Researcher: The target is the DUF1652 domain-containing protein from Pseudomonas.
Target sequence: MFLSALELRNIIESSFLPKRCQCTLTPELSMTVKVFGDHQTDQVDLLVSGIDASHLNGCREINDLIAGLRSDLAQQTSAHHYAPRSKAG
Starting binder: SEIEKFFREAFRILSKFLDNGGEISAKEAKKMLRKKKKRAKHSKEKQAIVENFLSIVEKEEKAEEEG

Predicted structure:
């Protein structure tokens, strides 16, 4: 196995710091990622379920998953479509 | 971003250890991650990231010893 469920969950959760993140995994390898808001509430800024963790067999796949989740989170906090271009910092 | 950038840099180090028979050794990965940890002593978030990744490297190193 590439990484354990615990290791994988820890990687995903820490990728969203300082935001709180809860990553859960079923025995069927279905993953759910929940990212909470910045306030001290139970407000959820992003909830993605049904992620097929059986395909996370390398660091590239994990990195791609994280990038997709961060893109989804950004859409939740702004207009549906991102600006046509942006200046990189 | 500052924490996000730190995560990506630390994850790159972890990736070099984990991928394709390891581009770098466990010893090298730990050395690089500990160096990043020292430079991040003012940030709890960055400390948590690097400690998590060090734990992964240590677990994988131990698993190989049991083979």
């Amino acid at each position: 196995m590439f990484l354990s469920a615990l290791e994988l969950r820890n990687i995903i959760e820490s990728s969203f710091l300082p935001k709180r993140c809860q990553c859960t995994l079923t025995p069927e390898l279905s993953m759910t990622v929940k990212v909470f808001g910045d306030h001290q509430t139970d407000q959820v800024d992003l909830l993605v379920s049904g992620i097929d963790a059986s395909h996370l067999n390398g660091c590239r796949e994990i990195n791609d998953l994280i990038a997709g989740l961060r893109s989804d989170l950004a859409q939740q906090t702004s207009a549906h479509h991102y600006a046509p271009r942006s200046k990189a910092g | 971003s500052e924490i996000e950038k730190f995560f990506r840099e630390a994850f790159r180090i972890l990736s070099k250890f984990l991928d394709n028979g390891g581009e770098i050794s466990a010893k090298e990965a730990k050395k690089m991650l500990r160096k990043k940890k020292k430079r991040a002593k003012h940030s709890k978030e960055k400390q948590a990231i690097v400690e998590n990744f060090l734990s992964i490297v240590e677990k994988e190193e131990k698993a190989e010893e049991e083979g």
Every structure and binding effect discussed here is computed, not measured. Characterise the effect on predicted binding of two substitutions, phenylalanine 7 to valine and asparagine 52 to tryptophan.

Modeller: Phe7, on the binder's first helix, packs against the target's Ser14, Ser15 and Ile66. Asn52, on the third helix, only grazes the target's Asn10, Ile11 and Ser14. Predicted binding suffers badly, so the starting design stays the reference. The mutant has no reliable modelled pose, so its contacts can't be read. Valine's smaller side chain may fill less of the space that Phe7 occupies.

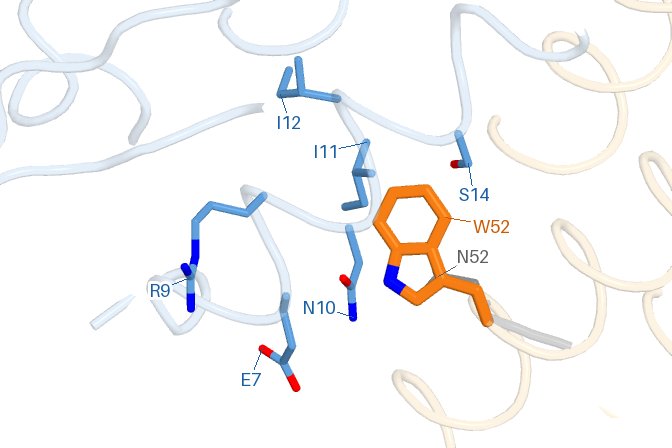
Asparagine 52 to tryptophan, laid onto the earlier design's pose, with the old side chain gray, the new one orange and target residues, including Asn10, Ile11 and Ser14, blue. These views use one predicted model apiece and draw its polar contacts as dashes; the text follows the consensus of the predictions, so the two can differ.

Researcher: Next, glutamate 45 to aspartate with lysine 59 to arginine. Might this mutant be expected to bind the target more poorly?

Modeller: Both sit on the third helix. Glu45 packs on the target's Leu17 and Pro18, while Lys59 lightly touches its Glu7. No; the mutant is predicted to bind better, and it becomes the reference. Asp45 keeps only Leu17. Arg59 packs on Glu7, forms a salt bridge with it, and hydrogen-bonds through its side chain to the backbone of the target's Phe2. Binder Ile56 also gains the target's Leu3. The new polar contacts of Arg59 probably help, though the two substitutions aren't separated.

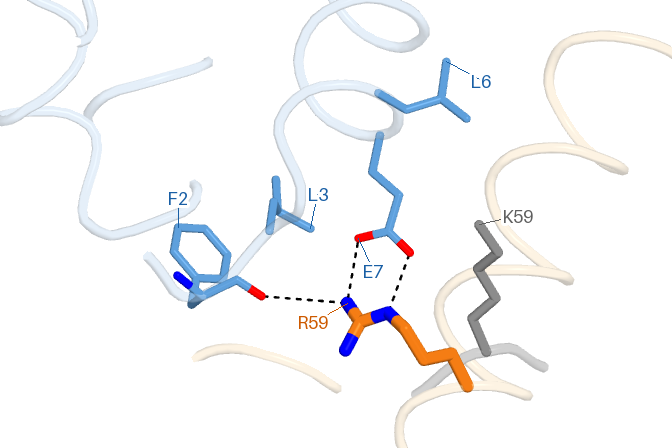
Lysine 59 to arginine, near the target's Phe2, Leu3, Leu6 and Glu7.

Researcher: How is the predicted favourability of binding affected by glutamate 4 to serine and serine 15 to glutamate?

Modeller: Both are on the first helix. Glu4 packs on the target's Arg70 and forms a salt bridge with it; Ser15 packs on Cys59. Predicted favourability is essentially unaffected, and the reference stays. Ser4 barely reaches Arg70, and having no charge, it can't keep the salt bridge. Glu15 still packs on Cys59. Binder Phe11 gains the target's Asn63 and binder Asp19 gains Gly58, which may offset the loss.

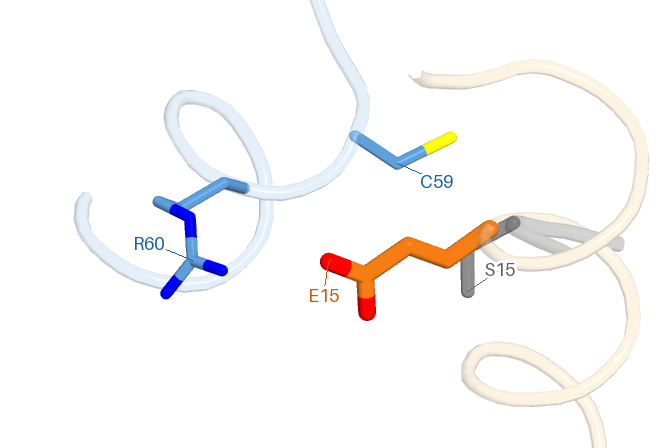
Serine 15 to glutamate, beside the target's Cys59 and Arg60.

Researcher: Take aspartate 19 to isoleucine and asparagine 52 to serine. Is this mutant predicted to bind less well than the reference?

Modeller: Asp19, in the loop after the first helix, lightly touches the target's Cys59. Asn52 does the same with Glu7, Asn10 and Ile11. Yes, it is predicted to bind less well, and the reference stays. Ile19 has no steady contact with the target, and Ser52 keeps only a light touch on Asn10, perhaps because serine is shorter.

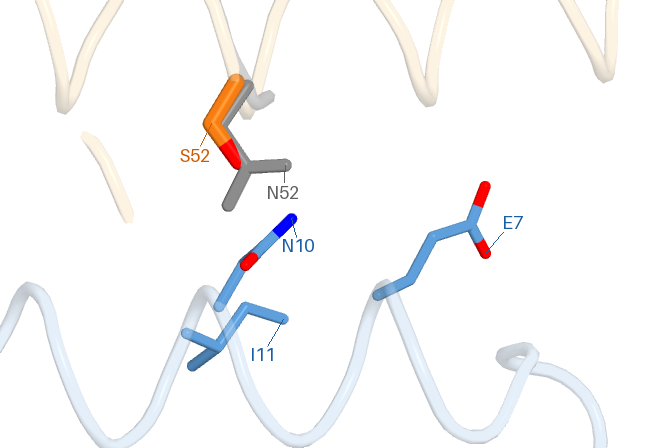
Asparagine 52 to serine, near the target's Glu7, Asn10 and Ile11.

Researcher: Characterise the predicted effect of four substitutions together: glutamate 4 to glutamine, phenylalanine 7 to isoleucine, aspartate 19 to glutamate and arginine 59 to tyrosine.

Modeller: Glu4 and Arg59 hold salt bridges with the target's Arg70 and Glu7, respectively. Phe7 packs on Ser14, Ser15 and Ile66, and Asp19 brushes Cys59. Predicted binding suffers badly; the reference stays. No dependable pose emerges, so there are no new contacts to describe. Glutamine and tyrosine are uncharged, so losing both salt bridges may contribute, but the four changes can't be told apart.

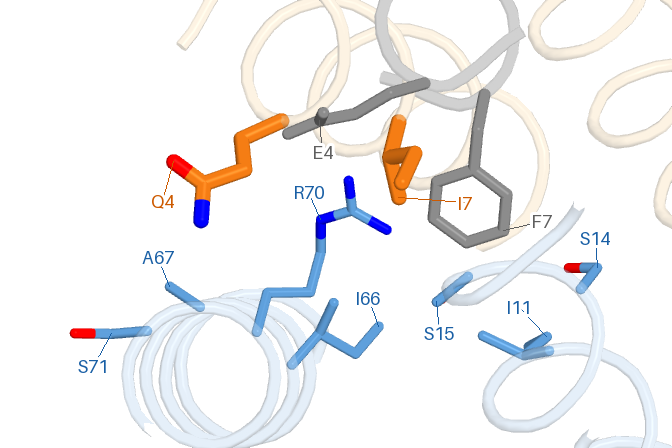
Phenylalanine 7 to isoleucine and glutamate 4 to glutamine, near target residues including Ser14, Ser15, Ile66 and Arg70.

Researcher: Might phenylalanine 7 to methionine with aspartate 45 to glutamate be expected to give poorer binding?

Modeller: Phe7 has its contacts with the target's Ser14, Ser15 and Ile66, and Asp45 packs on Leu17. Yes, much poorer binding is predicted, and the reference stays. Met7 touches Ile11 and Ser14 instead, while Glu45 still packs on Leu17. Elsewhere, the binder's Ile3 loses the target's Pro18, Ile49 loses Leu17 and Ile56 loses Ile11. Methionine lacks the aromatic ring of Phe7, which may be part of the cause.

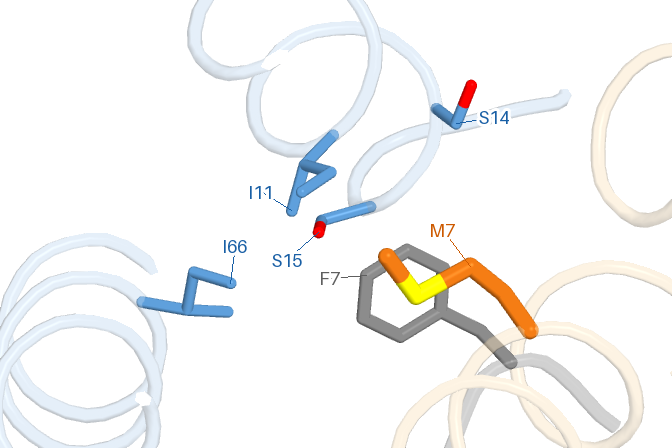
Phenylalanine 7 to methionine, near the target's Ile11, Ser14, Ser15 and Ile66.

Researcher: How is predicted favourability affected by isoleucine 3 to leucine and serine 15 to phenylalanine?

Modeller: Ile3, near the start of the first helix, packs on the target's Leu17 and Pro18; Ser15 packs on Cys59. Predicted favourability goes down sharply, and the reference stays. Yet Leu3 keeps both its contacts, and Phe15 holds Cys59 and adds Arg60. The contacts don't explain the drop.

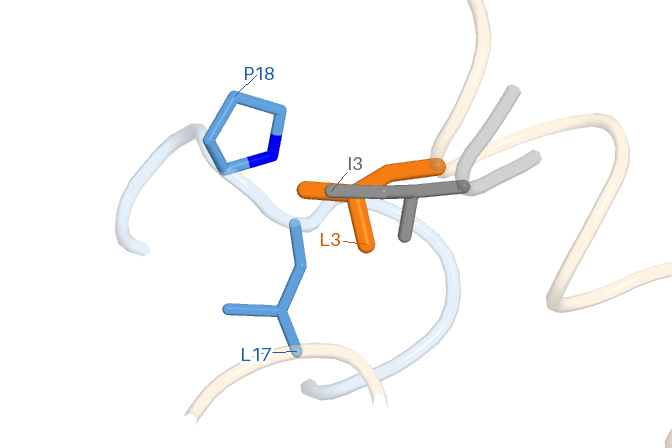
Isoleucine 3 to leucine, beside the target's Leu17 and Pro18.

Researcher: Now phenylalanine 7 to leucine, leucine 14 to proline, phenylalanine 53 to methionine and isoleucine 56 to leucine. Is this mutant predicted to bind less well than the reference?

Modeller: Phe7 packs as before. Leu14, on the first helix, and Phe53, on the third, each lightly touch the target's Ile11. Ile56 packs on Leu3, Glu7 and Ile11. Yes, far less well by prediction; the reference stays. Again the model settles on no trustworthy pose. Proline tends to break helices, so Pro14 may disturb the first one, but three other changes come with it.

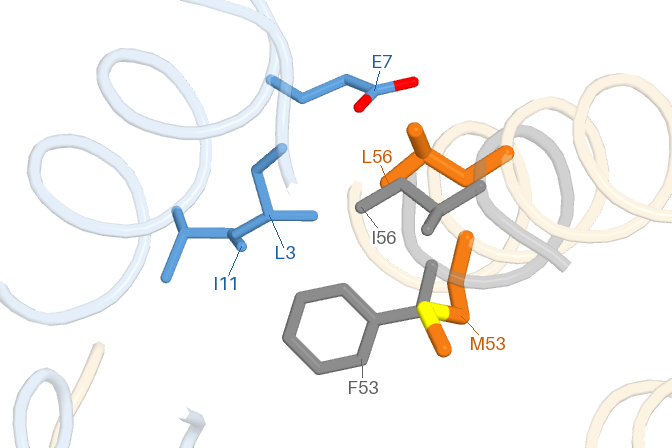
Isoleucine 56 to leucine and phenylalanine 53 to methionine, laid onto the earlier design's pose, near the target's Leu3, Glu7 and Ile11.

Researcher: Characterise the predicted effect of leucine 14 to tryptophan with isoleucine 49 to phenylalanine.

Modeller: Leu14 lightly touches the target's Ile11, and Ile49, on the third helix, packs on Leu17. Predicted binding suffers badly, and the reference stays. The pose is too uncertain to yield contacts. Both new side chains are bulkier, so crowding is a possible reason.

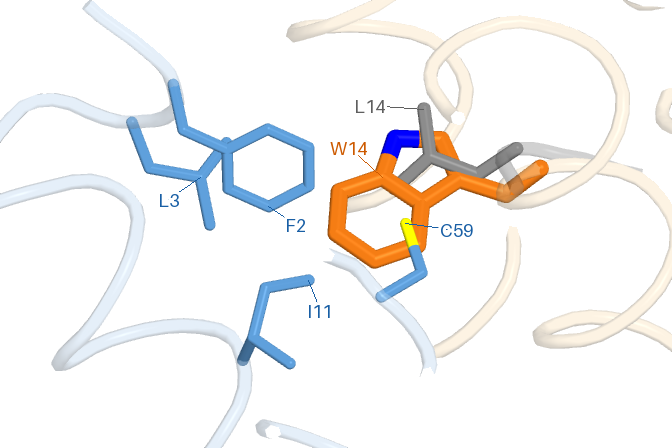
Leucine 14 to tryptophan, near the target's Phe2, Leu3, Ile11 and Cys59.

Researcher: Might a mutant with glutamate 4 to histidine, phenylalanine 7 to methionine, isoleucine 56 to glutamate and glutamate 60 to aspartate be expected to bind more poorly?

Modeller: Glu4 pairs with the target's Arg70, Phe7 packs on Ser14, Ser15 and Ile66, and Ile56 packs on Leu3, Glu7 and Ile11. Glu60, late in the third helix, barely meets Phe2. Yes, much poorer binding is predicted; the reference stays. The binder adopts a different pose: His4 reaches the target's Leu6, Met7 reaches Leu3, Glu7 and Ile11, Glu56 reaches Phe2, Gly58 and Cys59, and Asp60 forms a salt bridge with Arg60. A charged Glu56 probably suits the original site, with its greasy Leu3 and Ile11, poorly.

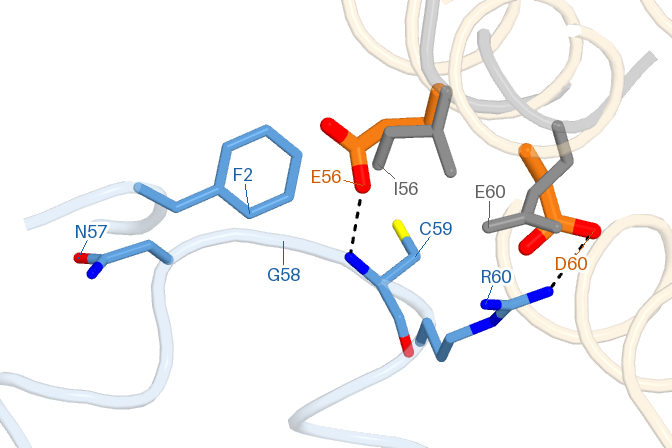
Isoleucine 56 to glutamate and glutamate 60 to aspartate, with the old binder laid onto the new pose, near target residues including Phe2, Gly58, Cys59 and Arg60.

Researcher: How is predicted favourability affected by serine 15 to isoleucine and arginine 59 to lysine?

Modeller: Ser15 packs on the target's Cys59. Arg59 has its salt bridge with Glu7 and its hydrogen bond to the Phe2 backbone. Predicted favourability goes down, and the reference stays. Ile15 still packs on Cys59. Lys59 still packs on Glu7 but loses both polar links, a likely contributor. Binder Phe11 also loses the target's Cys59 and Ile62, though it gains Asn63.

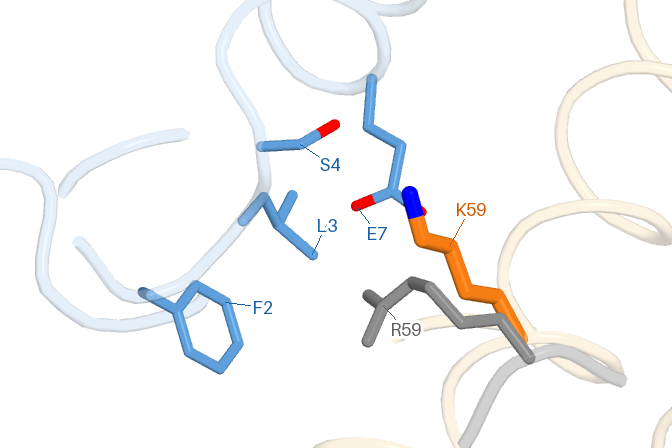
Arginine 59 to lysine, near the target's Phe2, Leu3, Ser4 and Glu7.

Researcher: Is a mutant with aspartate 45 to glycine and isoleucine 49 to phenylalanine predicted to bind less well than the reference?

Modeller: Asp45 and Ile49 both pack on the target's Leu17. Yes, less well by prediction, and the reference stays. Gly45, with no side chain beyond a hydrogen, hardly meets Leu17. Phe49 holds Leu17 and adds Ser14, but binder Ile56 loses the target's Ile11 and Arg59 no longer packs on Glu7. Weaker contact at 45 may matter.

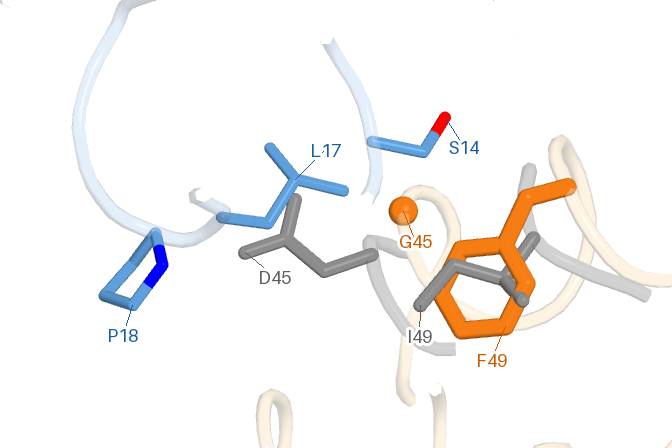
Isoleucine 49 to phenylalanine and aspartate 45 to glycine, near the target's Ser14, Leu17 and Pro18.

Researcher: Characterise the predicted effect of glutamate 4 to tyrosine with alanine 48 to lysine.

Modeller: Glu4 has its salt bridge with the target's Arg70; Ala48, on the third helix, has no steady contact. Predicted binding improves, and this mutant becomes the reference. Tyr4 gives up the salt bridge but packs on both Ile66 and Arg70, while Lys48 just brushes Leu17. Binder Phe7 and Phe53 now pack on the target's Ile11, and Asn52 on Asn10. Tyrosine's broad aromatic ring may make up for the lost charge.

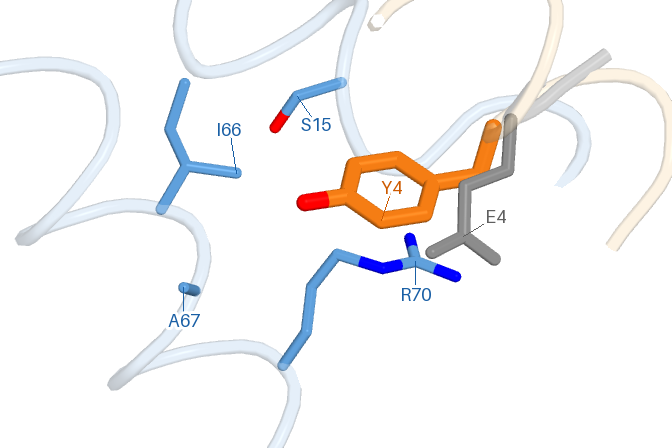
Glutamate 4 to tyrosine, near the target's Ser15, Ile66, Ala67 and Arg70.

Researcher: Might phenylalanine 7 to glutamate, phenylalanine 11 to valine, aspartate 19 to serine and isoleucine 49 to valine be expected to weaken binding?

Modeller: Phe7 packs on the target's Ile11, Ser14, Ser15 and Ile66. Phe11, one turn further along the first helix, packs on Ile11, Cys59 and Ile62. Asp19 packs on Cys59, and Ile49 on Leu17. Yes, much poorer binding is predicted; the reference stays. No pose is firm enough to interpret. Putting a charge at 7, among greasy neighbours, is a plausible problem, but it isn't isolated.

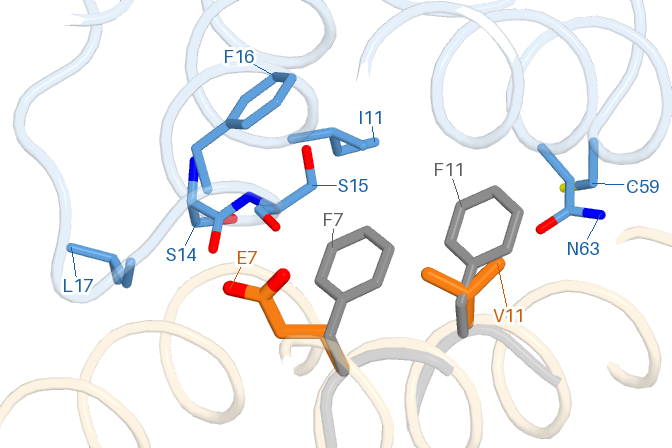
Phenylalanine 11 to valine and phenylalanine 7 to glutamate, laid onto the earlier design's pose, near target residues including Ile11, Ser14, Cys59 and Asn63.

Researcher: How is predicted favourability affected by phenylalanine 7 to tyrosine, serine 15 to glutamate, aspartate 45 to glutamate and asparagine 52 to glutamine?

Modeller: Phe7 has the same four contacts, Ser15 packs on the target's Cys59, Asp45 on Leu17 and Pro18, and Asn52 on Asn10. Predicted favourability goes down sharply, and the reference stays. Tyr7 keeps Ser14, Ser15 and Ile66, and its side chain hydrogen-bonds to the Ile11 backbone. Glu15 and Glu45 keep their contacts, and Gln52 adds a hydrogen bond to Ser14. Nothing in these contacts accounts for the fall.

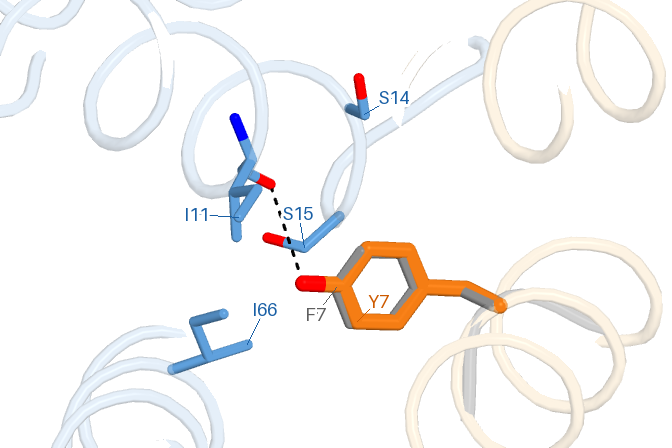
Phenylalanine 7 to tyrosine, near the target's Ile11, Ser14, Ser15 and Ile66.

Researcher: Consider arginine 8 to aspartate, glutamate 60 to histidine, alanine 63 to glutamate and glutamate 66 to glutamine. Is this mutant predicted to bind less well than the reference?

Modeller: None of the four old residues has a steady contact with the target; Arg8 is on the first helix, the others late in the third. No, it is predicted to bind better, and it becomes the reference. Asp8 forms a salt bridge with the target's Arg70. His60 packs on Phe2, and its side chain hydrogen-bonds to the backbone of Met1 and Phe2. Glu63 merely brushes Met1, and Gln66 touches nothing steadily. Swapping a positive charge for a negative one near Arg70 probably helps, though its share is unknown.

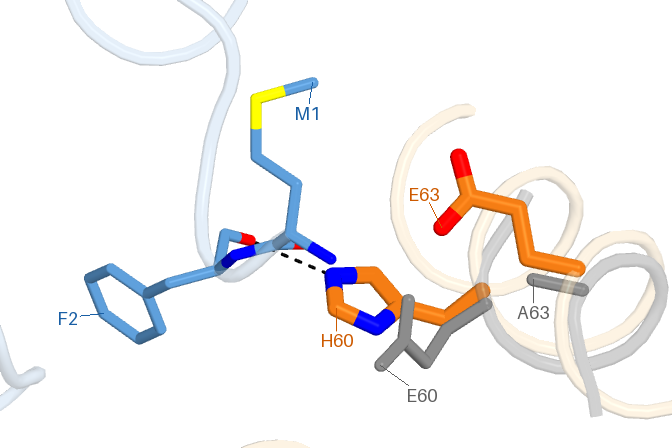
Glutamate 60 to histidine and alanine 63 to glutamate, near the target's Met1 and Phe2.

Researcher: Characterise the predicted effect of aspartate 19 to leucine, isoleucine 49 to leucine, phenylalanine 53 to tryptophan and glutamate 63 to methionine.

Modeller: Asp19 packs on the target's Cys59, Ile49 on Leu17 and Phe53 on Ile11, while Glu63 grazes Met1. Predicted binding suffers badly, and the reference stays. Leu19 gains Phe2 and Gly58, Leu49 trades Leu17 for Ser14, Trp53 keeps Ile11, and Met63 has no steady contact. Binder Leu18 loses the target's Cys59, Ile56 loses Leu3, and Arg59 loses its hydrogen bond to the Met1 backbone. These losses may contribute, but no single substitution can be blamed.

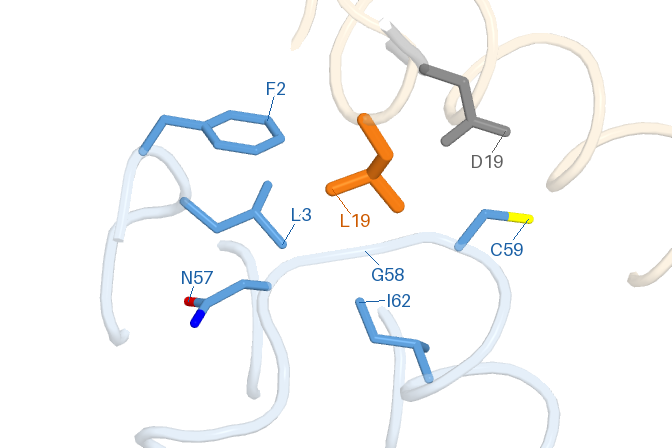
Aspartate 19 to leucine, near target residues including Phe2, Leu3, Gly58 and Cys59.

Researcher: Which design is best overall, and what does this target want from a binder?

Modeller: The best is the mutant that brought in Asp8 and His60, on top of Tyr4, Asp45, Lys48 and Arg59 from earlier. It is predicted to bind far better than the starting design.
Final binder: SEIYKFFDEAFRILSKFLDNGGEISAKEAKKMLRKKKKRAKHSKDKQKIVENFLSIVERHEKEEEQG

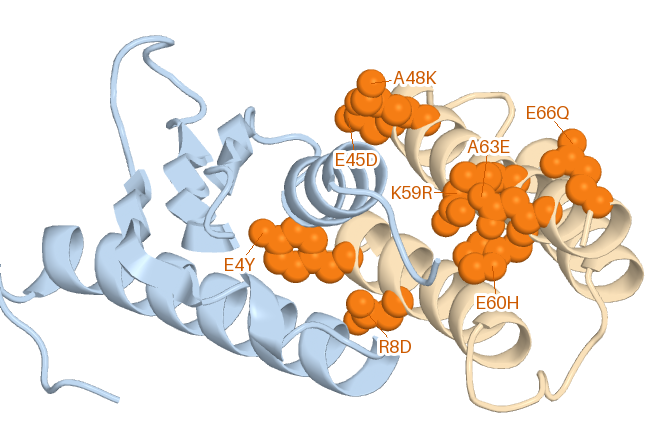
The whole final complex, with the target pale blue, the binder pale orange and the side chains that differ from the start shown as orange spheres.

Modeller: The predictions favor a greasy core with charged and polar contacts around it. On the first helix, Phe7 and Phe11 meet the target's Ile11, Ile62 and Ile66. Every replacement tried at 7, whether smaller, charged or tyrosine, falls in a much weaker mutant, though always with other changes. Keeping phenylalanine there is the safest reading; at 11, only valine is tried.

On the third helix, Ile49, Phe53 and Ile56 cover the target's Leu17, Ile11 and Leu3. Keep them hydrophobic, but don't assume that another hydrophobic residue will do: those tried all sit in losing mutants.

Around this core, charge should complement the target. Arginine at 59 suits Glu7, and it is favored over lysine in both directions, though never alone. Aspartate at 8 suits Arg70, where tyrosine at 4 can also pack. Histidine at 60 suits the target's first two residues. Aspartate looks preferable at 45 and 19, with the same caution about combined changes.

Avoid a charge in the greasy core, proline within a helix, and extra bulk at 14. Above all, don't judge by contacts alone: some mutants keep nearly all of theirs and are still predicted to bind much less well.